User: Which surface of SdhE, the FAD assembly factor from Hyphomicrobiales, does this 89-residue minibinder cover?

Target: MDMESDAHTVRLRRLKFRAWHRGIREMDLIFGRFADARLAELDEADLAAFEVLLDEQDKDVFSWYCGEVPLPPEHDTPFFAKLRAFPVHQM

Starting binder: SLERMIKLFYLLYERAKDVYEKGLNAKEIDENLGRIARLYGIRTVEKADKEGDLMVNYLLKNAPGNFDEKEKEILKMLKKRFLEVVRSR

The predicted pose of the binder on its target:
Amino acid sequence: MDMESDAHTVRLRRLKFRAWHRGIREMDLIFGRFADARLAELDEADLAAFEVLLDEQDKDVFSWYCGEVPLPPEHDTPFFAKLRAFPVHQM
Amino acid sequence: SLERMIKLFYLLYERAKDVYEKGLNAKEIDENLGRIARLYGIRTVEKADKEGDLMVNYLLKNAPGNFDEKEKEILKMLKKRFLEVVRSR
């Protein structure tokens, strides 16, 4: 196992863990189901955006997700668009 | 859009299952139903009834997993609460 592949694998495992271990059920489903389905196909820009978003409080992310509060510029990314479009209710 | 509204309703259903299983107060559920009504302009009981039926029927047909009898009851209860929240506004 080469070291680059190993580091990438560790990064993805940590990301999936963080995605599923939120403070509210809705965010577990939004992040976790997305990660289960899409994580392996995300490019570096998407992975970085995901990691940055996971640092935010669940209340804030959910308010942006549902459109109650405008999305901050730093999270207005192709990644967020993919997250919001993911059919969490159809998996 | 309708898809986004259904998605939020589904997420609330998953919350309702958790609240029901833990015996917690359903007030948070009603507050979130009000949020959906506000975000999507659901202002009349007639519209809440129509849109509520659309959301419930869509989820019964398309959502992940099979709905057992208890889960169907929770989904129907959420639709009834949606009507009441809109009616009380």

Advisor: It covers the target's helical stretches around Arg25 to Arg33 and Phe62 to Cys66, the nearby Glu68, and the tail from Arg84 to Met91. The binder's first helix makes most contacts, helped by its second and third helices and a loop. All structures and binding outcomes here are computed, not measured.

User: Each candidate edits the template, the best binder so far. What does L59Q do?

Advisor: It gives a predicted gain and becomes the template. In helix 3, Gln59 only grazes target His89, as leucine did, and binder Glu14 loses its salt bridge to target Arg33. These contacts don't explain the gain.

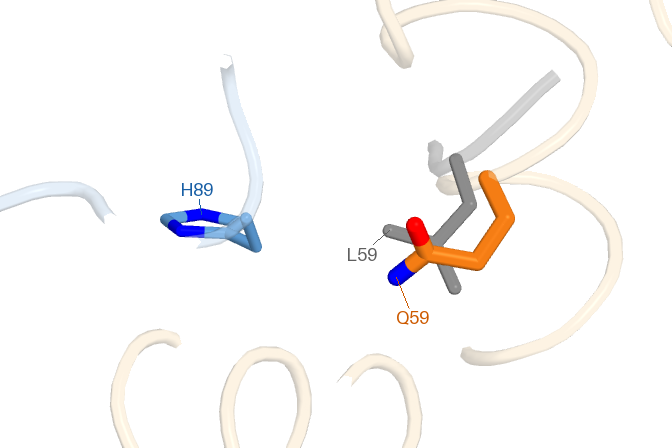
L59Q beside target His89, with the old side chain gray, the new one orange and target residues blue. Only one of the repeated predictions is pictured each time, with dashes for its possible hydrogen bonds; the text follows the consensus of the predictions, so the two can differ.

User: And L12N?

Advisor: The predicted loss is large, with no reliable pose. Leu12 only brushes target Glu26, so its role may be structural: asparagine is polar and a poorer helix former.

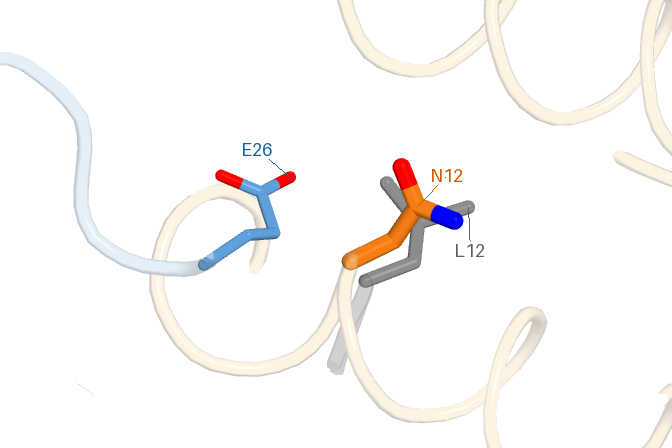
L12N near target Glu26, laid onto the template's pose.

User: What about K7R+L8R+L11V+E14P?

Advisor: A large predicted loss, leaving the binder's placement uncertain. In the template, Lys7 hydrogen-bonds to the target backbone at Arg84 and Phe86. Leu8 rests against target Phe62, Tyr65 and Cys66, Leu11 against target Glu26, Leu29, Ile30 and Val88, and Glu14 against target Leu29. Charge in a greasy patch or proline in helix 1 could each be responsible.

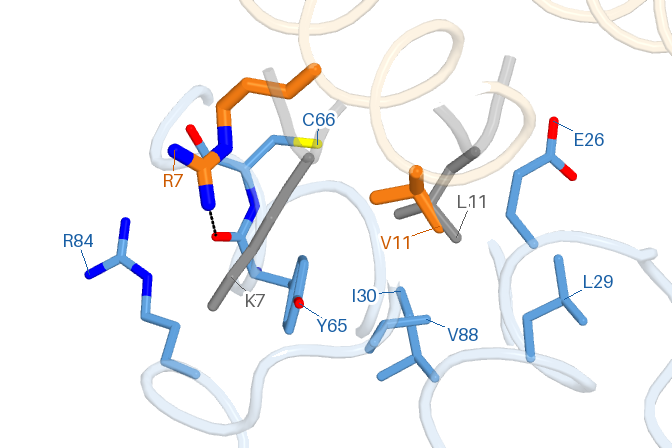
L11V and K7R amid target residues including Leu29, Ile30 and Arg84.

User: How does R4Y+Y10Q+R38A+L39R fare?

Advisor: It suffers a large predicted loss and has no dependable pose. The edits remove Tyr10's hydrogen bond to target Arg33, Arg38's salt bridge to target Glu68, and Leu39's contact with target Cys66 and Glu68. No single cause can be isolated.

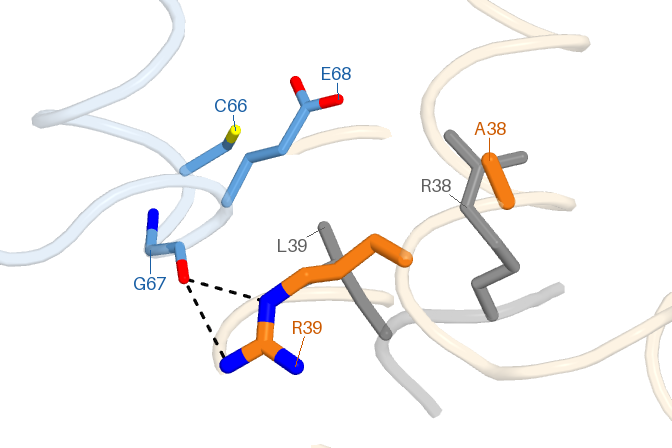
L39R and R38A by target Cys66, Gly67 and Glu68.

User: And D18E+P64E?

Advisor: The prediction is essentially unchanged, so the template stays. Position 18 still skims target Arg25. In the loop, Glu64 gives up proline's contacts with target Gln90 and Met91, while binder Asn62 gains a hydrogen bond to the backbone of target His89, perhaps compensating.

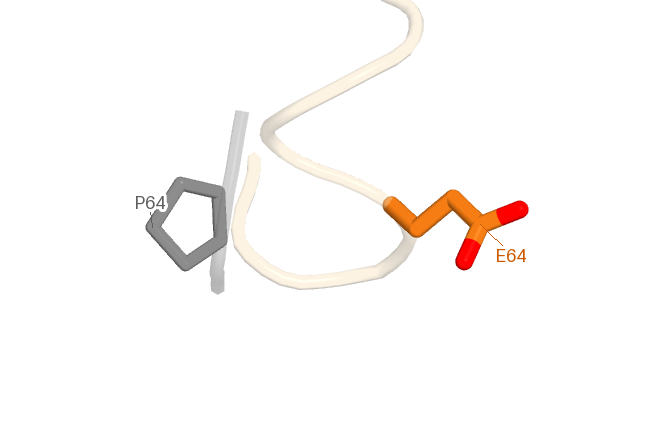
P64E, with the old binder laid onto the new pose.

User: What happens with E3Q+R4L+R15V+P64E?

Advisor: A large loss is predicted. Val15 still touches target Glu26 but cannot form arginine's salt bridge. Leu4 reaches target Cys66, while Gln3 and Glu64 draw away from the tail, and binder Leu11, Arg35 and Leu39 each lose contact with part of the site. The missing charge pair may contribute.

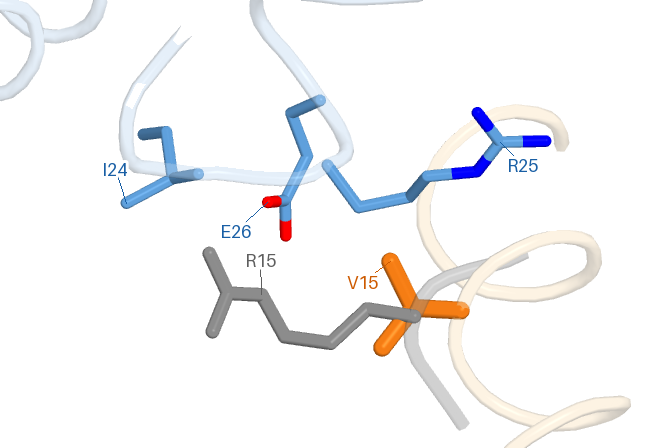
R15V facing target Ile24, Arg25 and Glu26.

User: And L11I+R15K?

Advisor: This pair brings a large predicted loss. Lys15 keeps the salt bridge to target Glu26, and binder Glu14 and Asp18 gain bridges, but Ile11 misses target Leu29. Isoleucine branches closer to the backbone and may fit less well, though the contacts explain little of so large a drop.

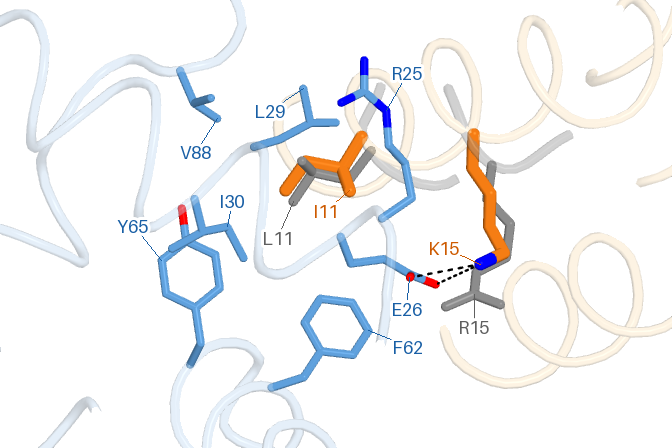
L11I and R15K among target residues including Glu26, Leu29 and Ile30.

User: What about I6T+L8F+Y10F+D18N?

Advisor: The result is a large predicted loss. Phe10 lacks the hydroxyl that bonded to target Arg33, Phe8 misses target Tyr65, and binder Leu11 slips off target Val88. Positions 6 and 18 had only marginal contacts, so the aromatic edits are the likelier causes.

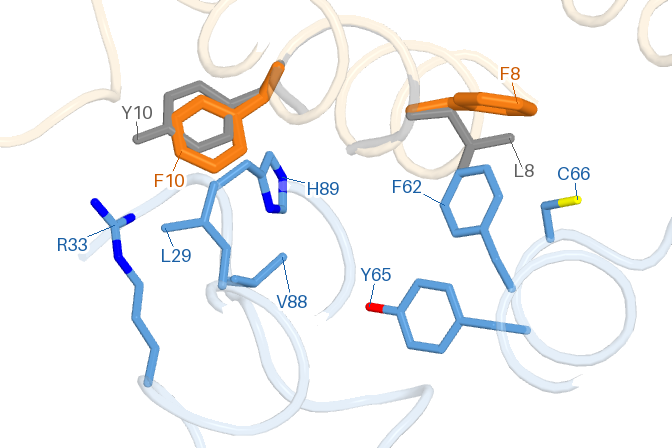
Y10F and L8F near target Arg33, Phe62, Tyr65 and Cys66.

User: And K7S+L8F+Y10F+L11F?

Advisor: Another large predicted loss, without a trustworthy pose. Serine is probably too short for Lys7's bonds to the target backbone, Phe10 cannot hydrogen-bond to target Arg33, and rings may crowd the space both leucines filled.

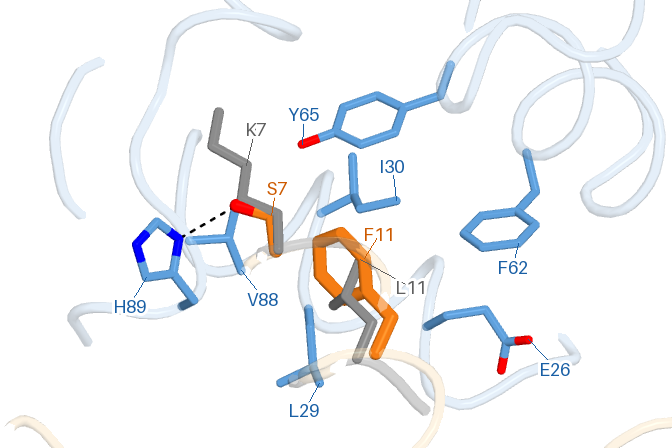
L11F and K7S amid target residues including Ile30, Tyr65 and Val88.

User: How about K7F+Y10W+D18E+L83K?

Advisor: Predicted binding takes a large loss. Phe7 and Trp10 lie against target Val88 and His89, but the hydrogen bonds of lysine and tyrosine are gone. Binder Leu8 also loses target Phe62 and Tyr65, suggesting that the added bulk unseats helix 1. Glu18 stays peripheral, and Lys83 is off the interface.

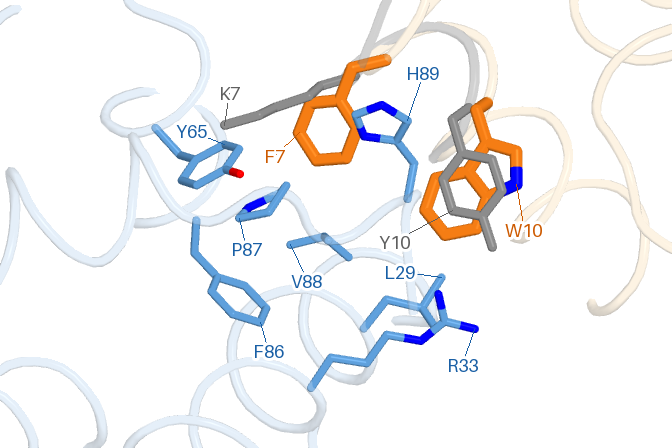
K7F and Y10W near target Arg33, Tyr65, Val88 and His89.

User: What does R4M+N25D do?

Advisor: It yields a predicted gain, and both edits enter the template. Arg4 sat near target Arg84, positive beside positive, whereas neutral, flexible Met4 settles against target Tyr65. That plausibly helps, but Asp25, in a loop off the interface, may share the credit. Earlier candidates that removed Arg4 lost out, though alongside other interface edits.

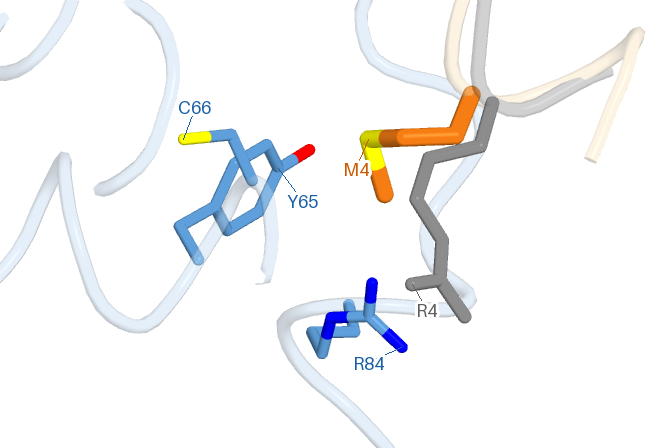
R4M beside target Tyr65, Cys66 and Arg84.

User: And E3H+R15F+Y58R+A63G?

Advisor: That is a predicted loss. Phe15 touches target Glu26 without a salt bridge, and binder Glu28 now sits near that same negative charge. Arg58 loses tyrosine's hydrogen bond to target Gln90, and positions 3, 58 and 63 all let go of target His89. Either region could account for it.

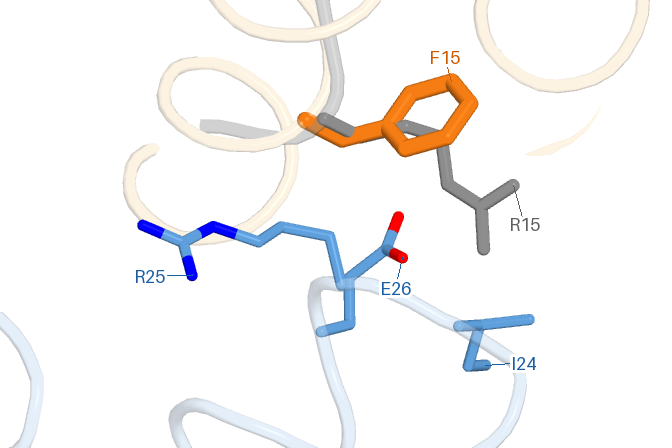
R15F facing target Ile24, Arg25 and Glu26.

User: What about Y10Q+E14Y+R15L+D18T?

Advisor: The predicted loss is large, and no convincing pose emerges. The edits remake the side of helix 1 that meets target Glu26, Leu29 and Arg33. Replacing both Tyr10 and Arg15 probably strips away its polar anchors.

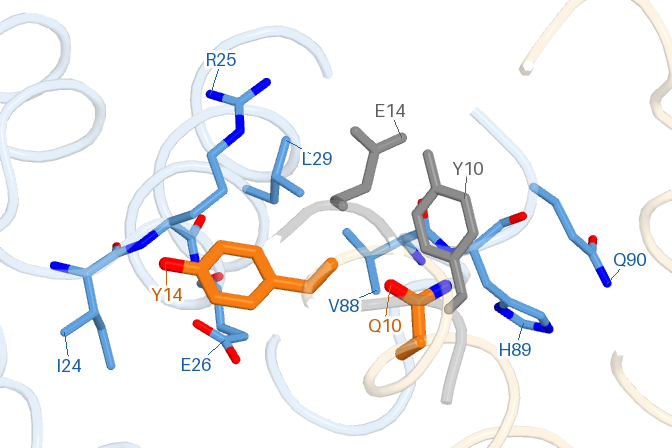
Y10Q and E14Y laid onto the template's pose, near target residues including Leu29 and His89.

User: And Q59L?

Advisor: Predicted binding holds level, so the template keeps Gln59. Leucine lightly touches target His89, and binder Glu14 regains its bridge to target Arg33. Since reversing L59Q costs nothing evident here, glutamine's advantage looks doubtful or dependent on context.

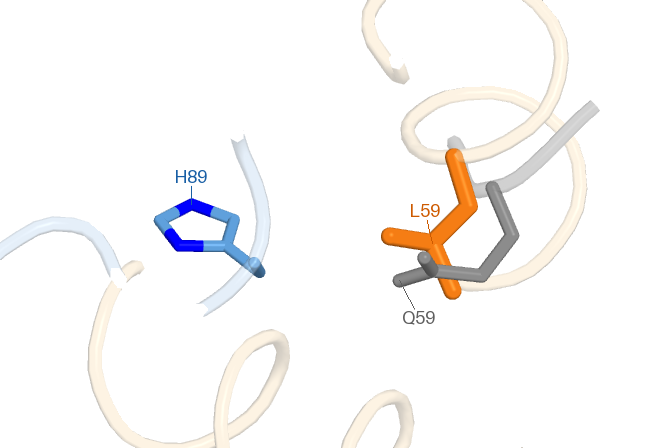
Q59L beside target His89.

User: How does K7H+L8Y+R35E+R38Y do?

Advisor: It shows a large predicted loss, with the pose unresolved. In helix 2, Arg35 and Arg38 both paired with target Glu68; tyrosine removes one charge and glutamate reverses the other, inviting repulsion. Losing Lys7's backbone bonds and Leu8's fit could matter as much.

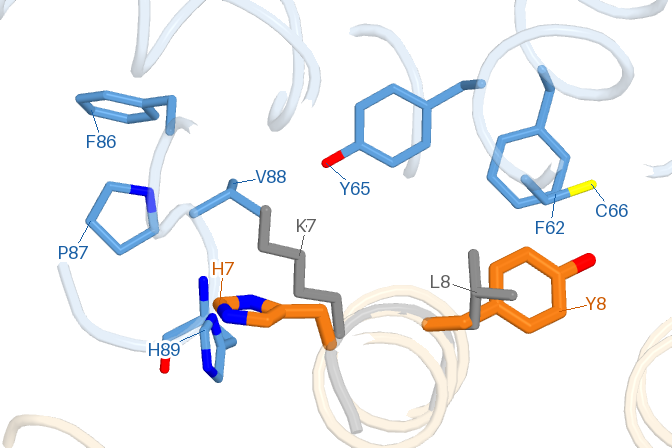
K7H and L8Y laid onto the template's pose, near target residues including Phe62, Tyr65 and Phe86.

User: And A26S?

Advisor: No appreciable change is predicted, and the template stands. Neither alanine nor serine at this helix 2 position makes lasting contact with the target.

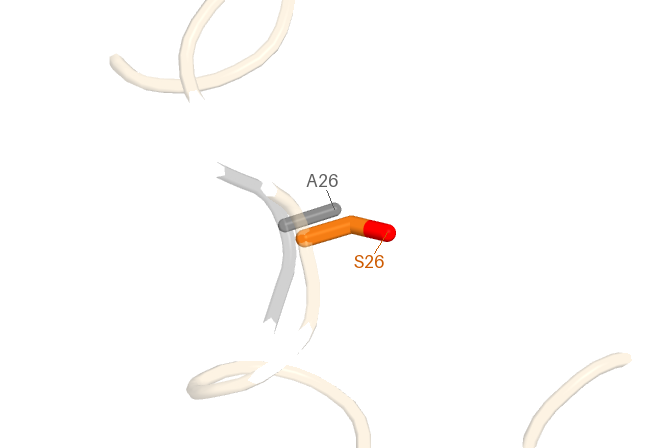
A26S, with no target residue close enough to draw.

User: What about D18E+M55L+Q59L+P64K?

Advisor: A predicted gain makes this the template. Lys64 keeps proline's contacts with target Gln90 and Met91, and adds hydrogen bonds to the backbone of target His89 and Met91. Unlike proline, lysine has a backbone NH to donate, though Glu64 made no such bonds. Binder Leu59 and Ile6 now meet target His89 in place of Glu3 and Tyr58, and Glu14 bridges to target Arg33. Glu18 and Leu55 make little or no contact. Lys64 is a plausible contributor, but is never tested alone.

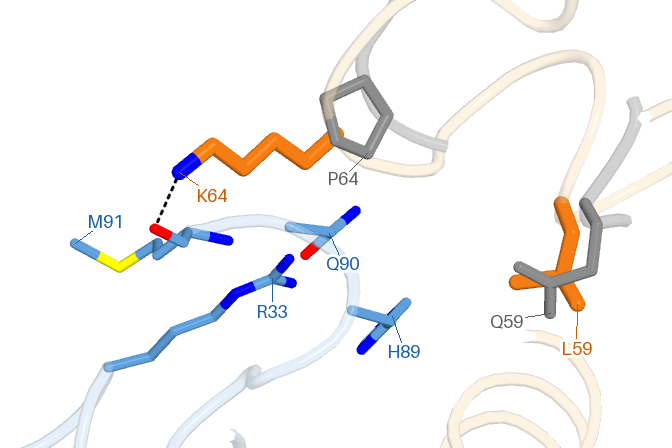
P64K and Q59L with target Arg33, His89, Gln90 and Met91.

User: And E14D+R35L?

Advisor: These give a large predicted loss. The shorter Asp14 pairs with target Arg25 instead of Arg33. Leu35 loses arginine's salt bridge to target Glu68 and its contact with target Phe62, and binder Leu39 leaves Glu68 too. Weakened helix 2 contacts are one likely cause.

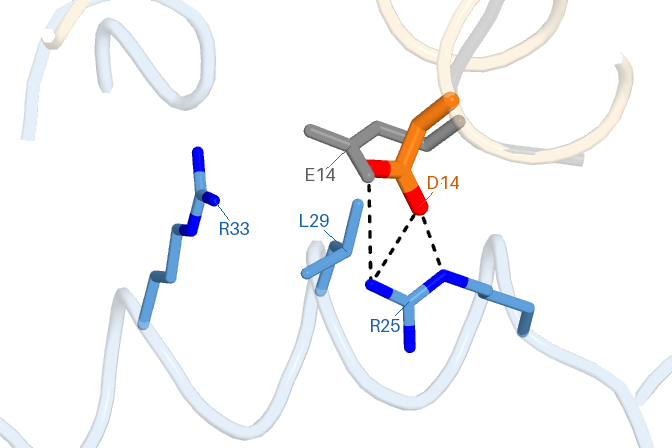
E14D among target Arg25, Leu29 and Arg33.

User: Which design comes out best, and what does this target want?

Advisor: The best carries R4M+D18E+N25D+M55L+P64K, with position 59 back to leucine. It has a confidently modelled interface and a large predicted gain over the start.

Final binder: SLEMMIKLFYLLYERAKEVYEKGLDAKEIDENLGRIARLYGIRTVEKADKEGDLLVNYLLKNAKGNFDEKEKEILKMLKKRFLEVVRSR

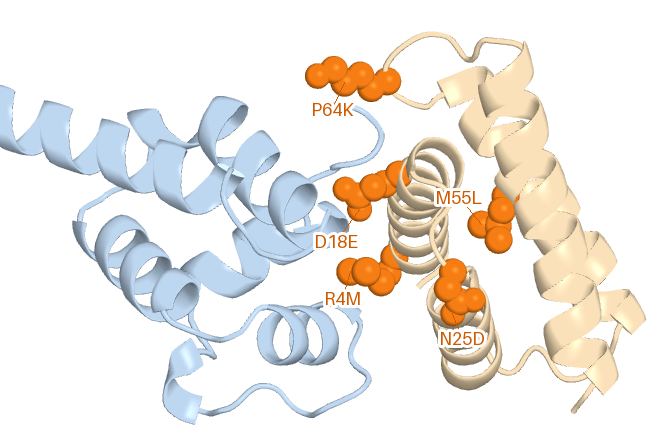
The final complex, with the target pale blue, the binder pale orange and side chains that differ from the start as orange spheres.

The predictions favor leucines at binder positions 8 and 11, against the target's hydrophobic patch of Leu29, Ile30, Phe62, Tyr65 and Val88, with Leu12 kept beside them. Around this core, they favor Lys7 bonding to the target backbone, Tyr10 and Glu14 engaging target Arg33, Arg15 pairing with target Glu26, and Arg35 and Arg38 pairing with target Glu68, next to binder Leu39. At the edges, they favor neutral Met4 near target Tyr65 and Arg84, and Lys64 along the tail.

They disfavor aromatic or charged replacements for the core leucines, proline within helix 1, lost polar anchors and like charges facing each other. Most of this evidence comes from combined edits, so individual preferences remain inferences.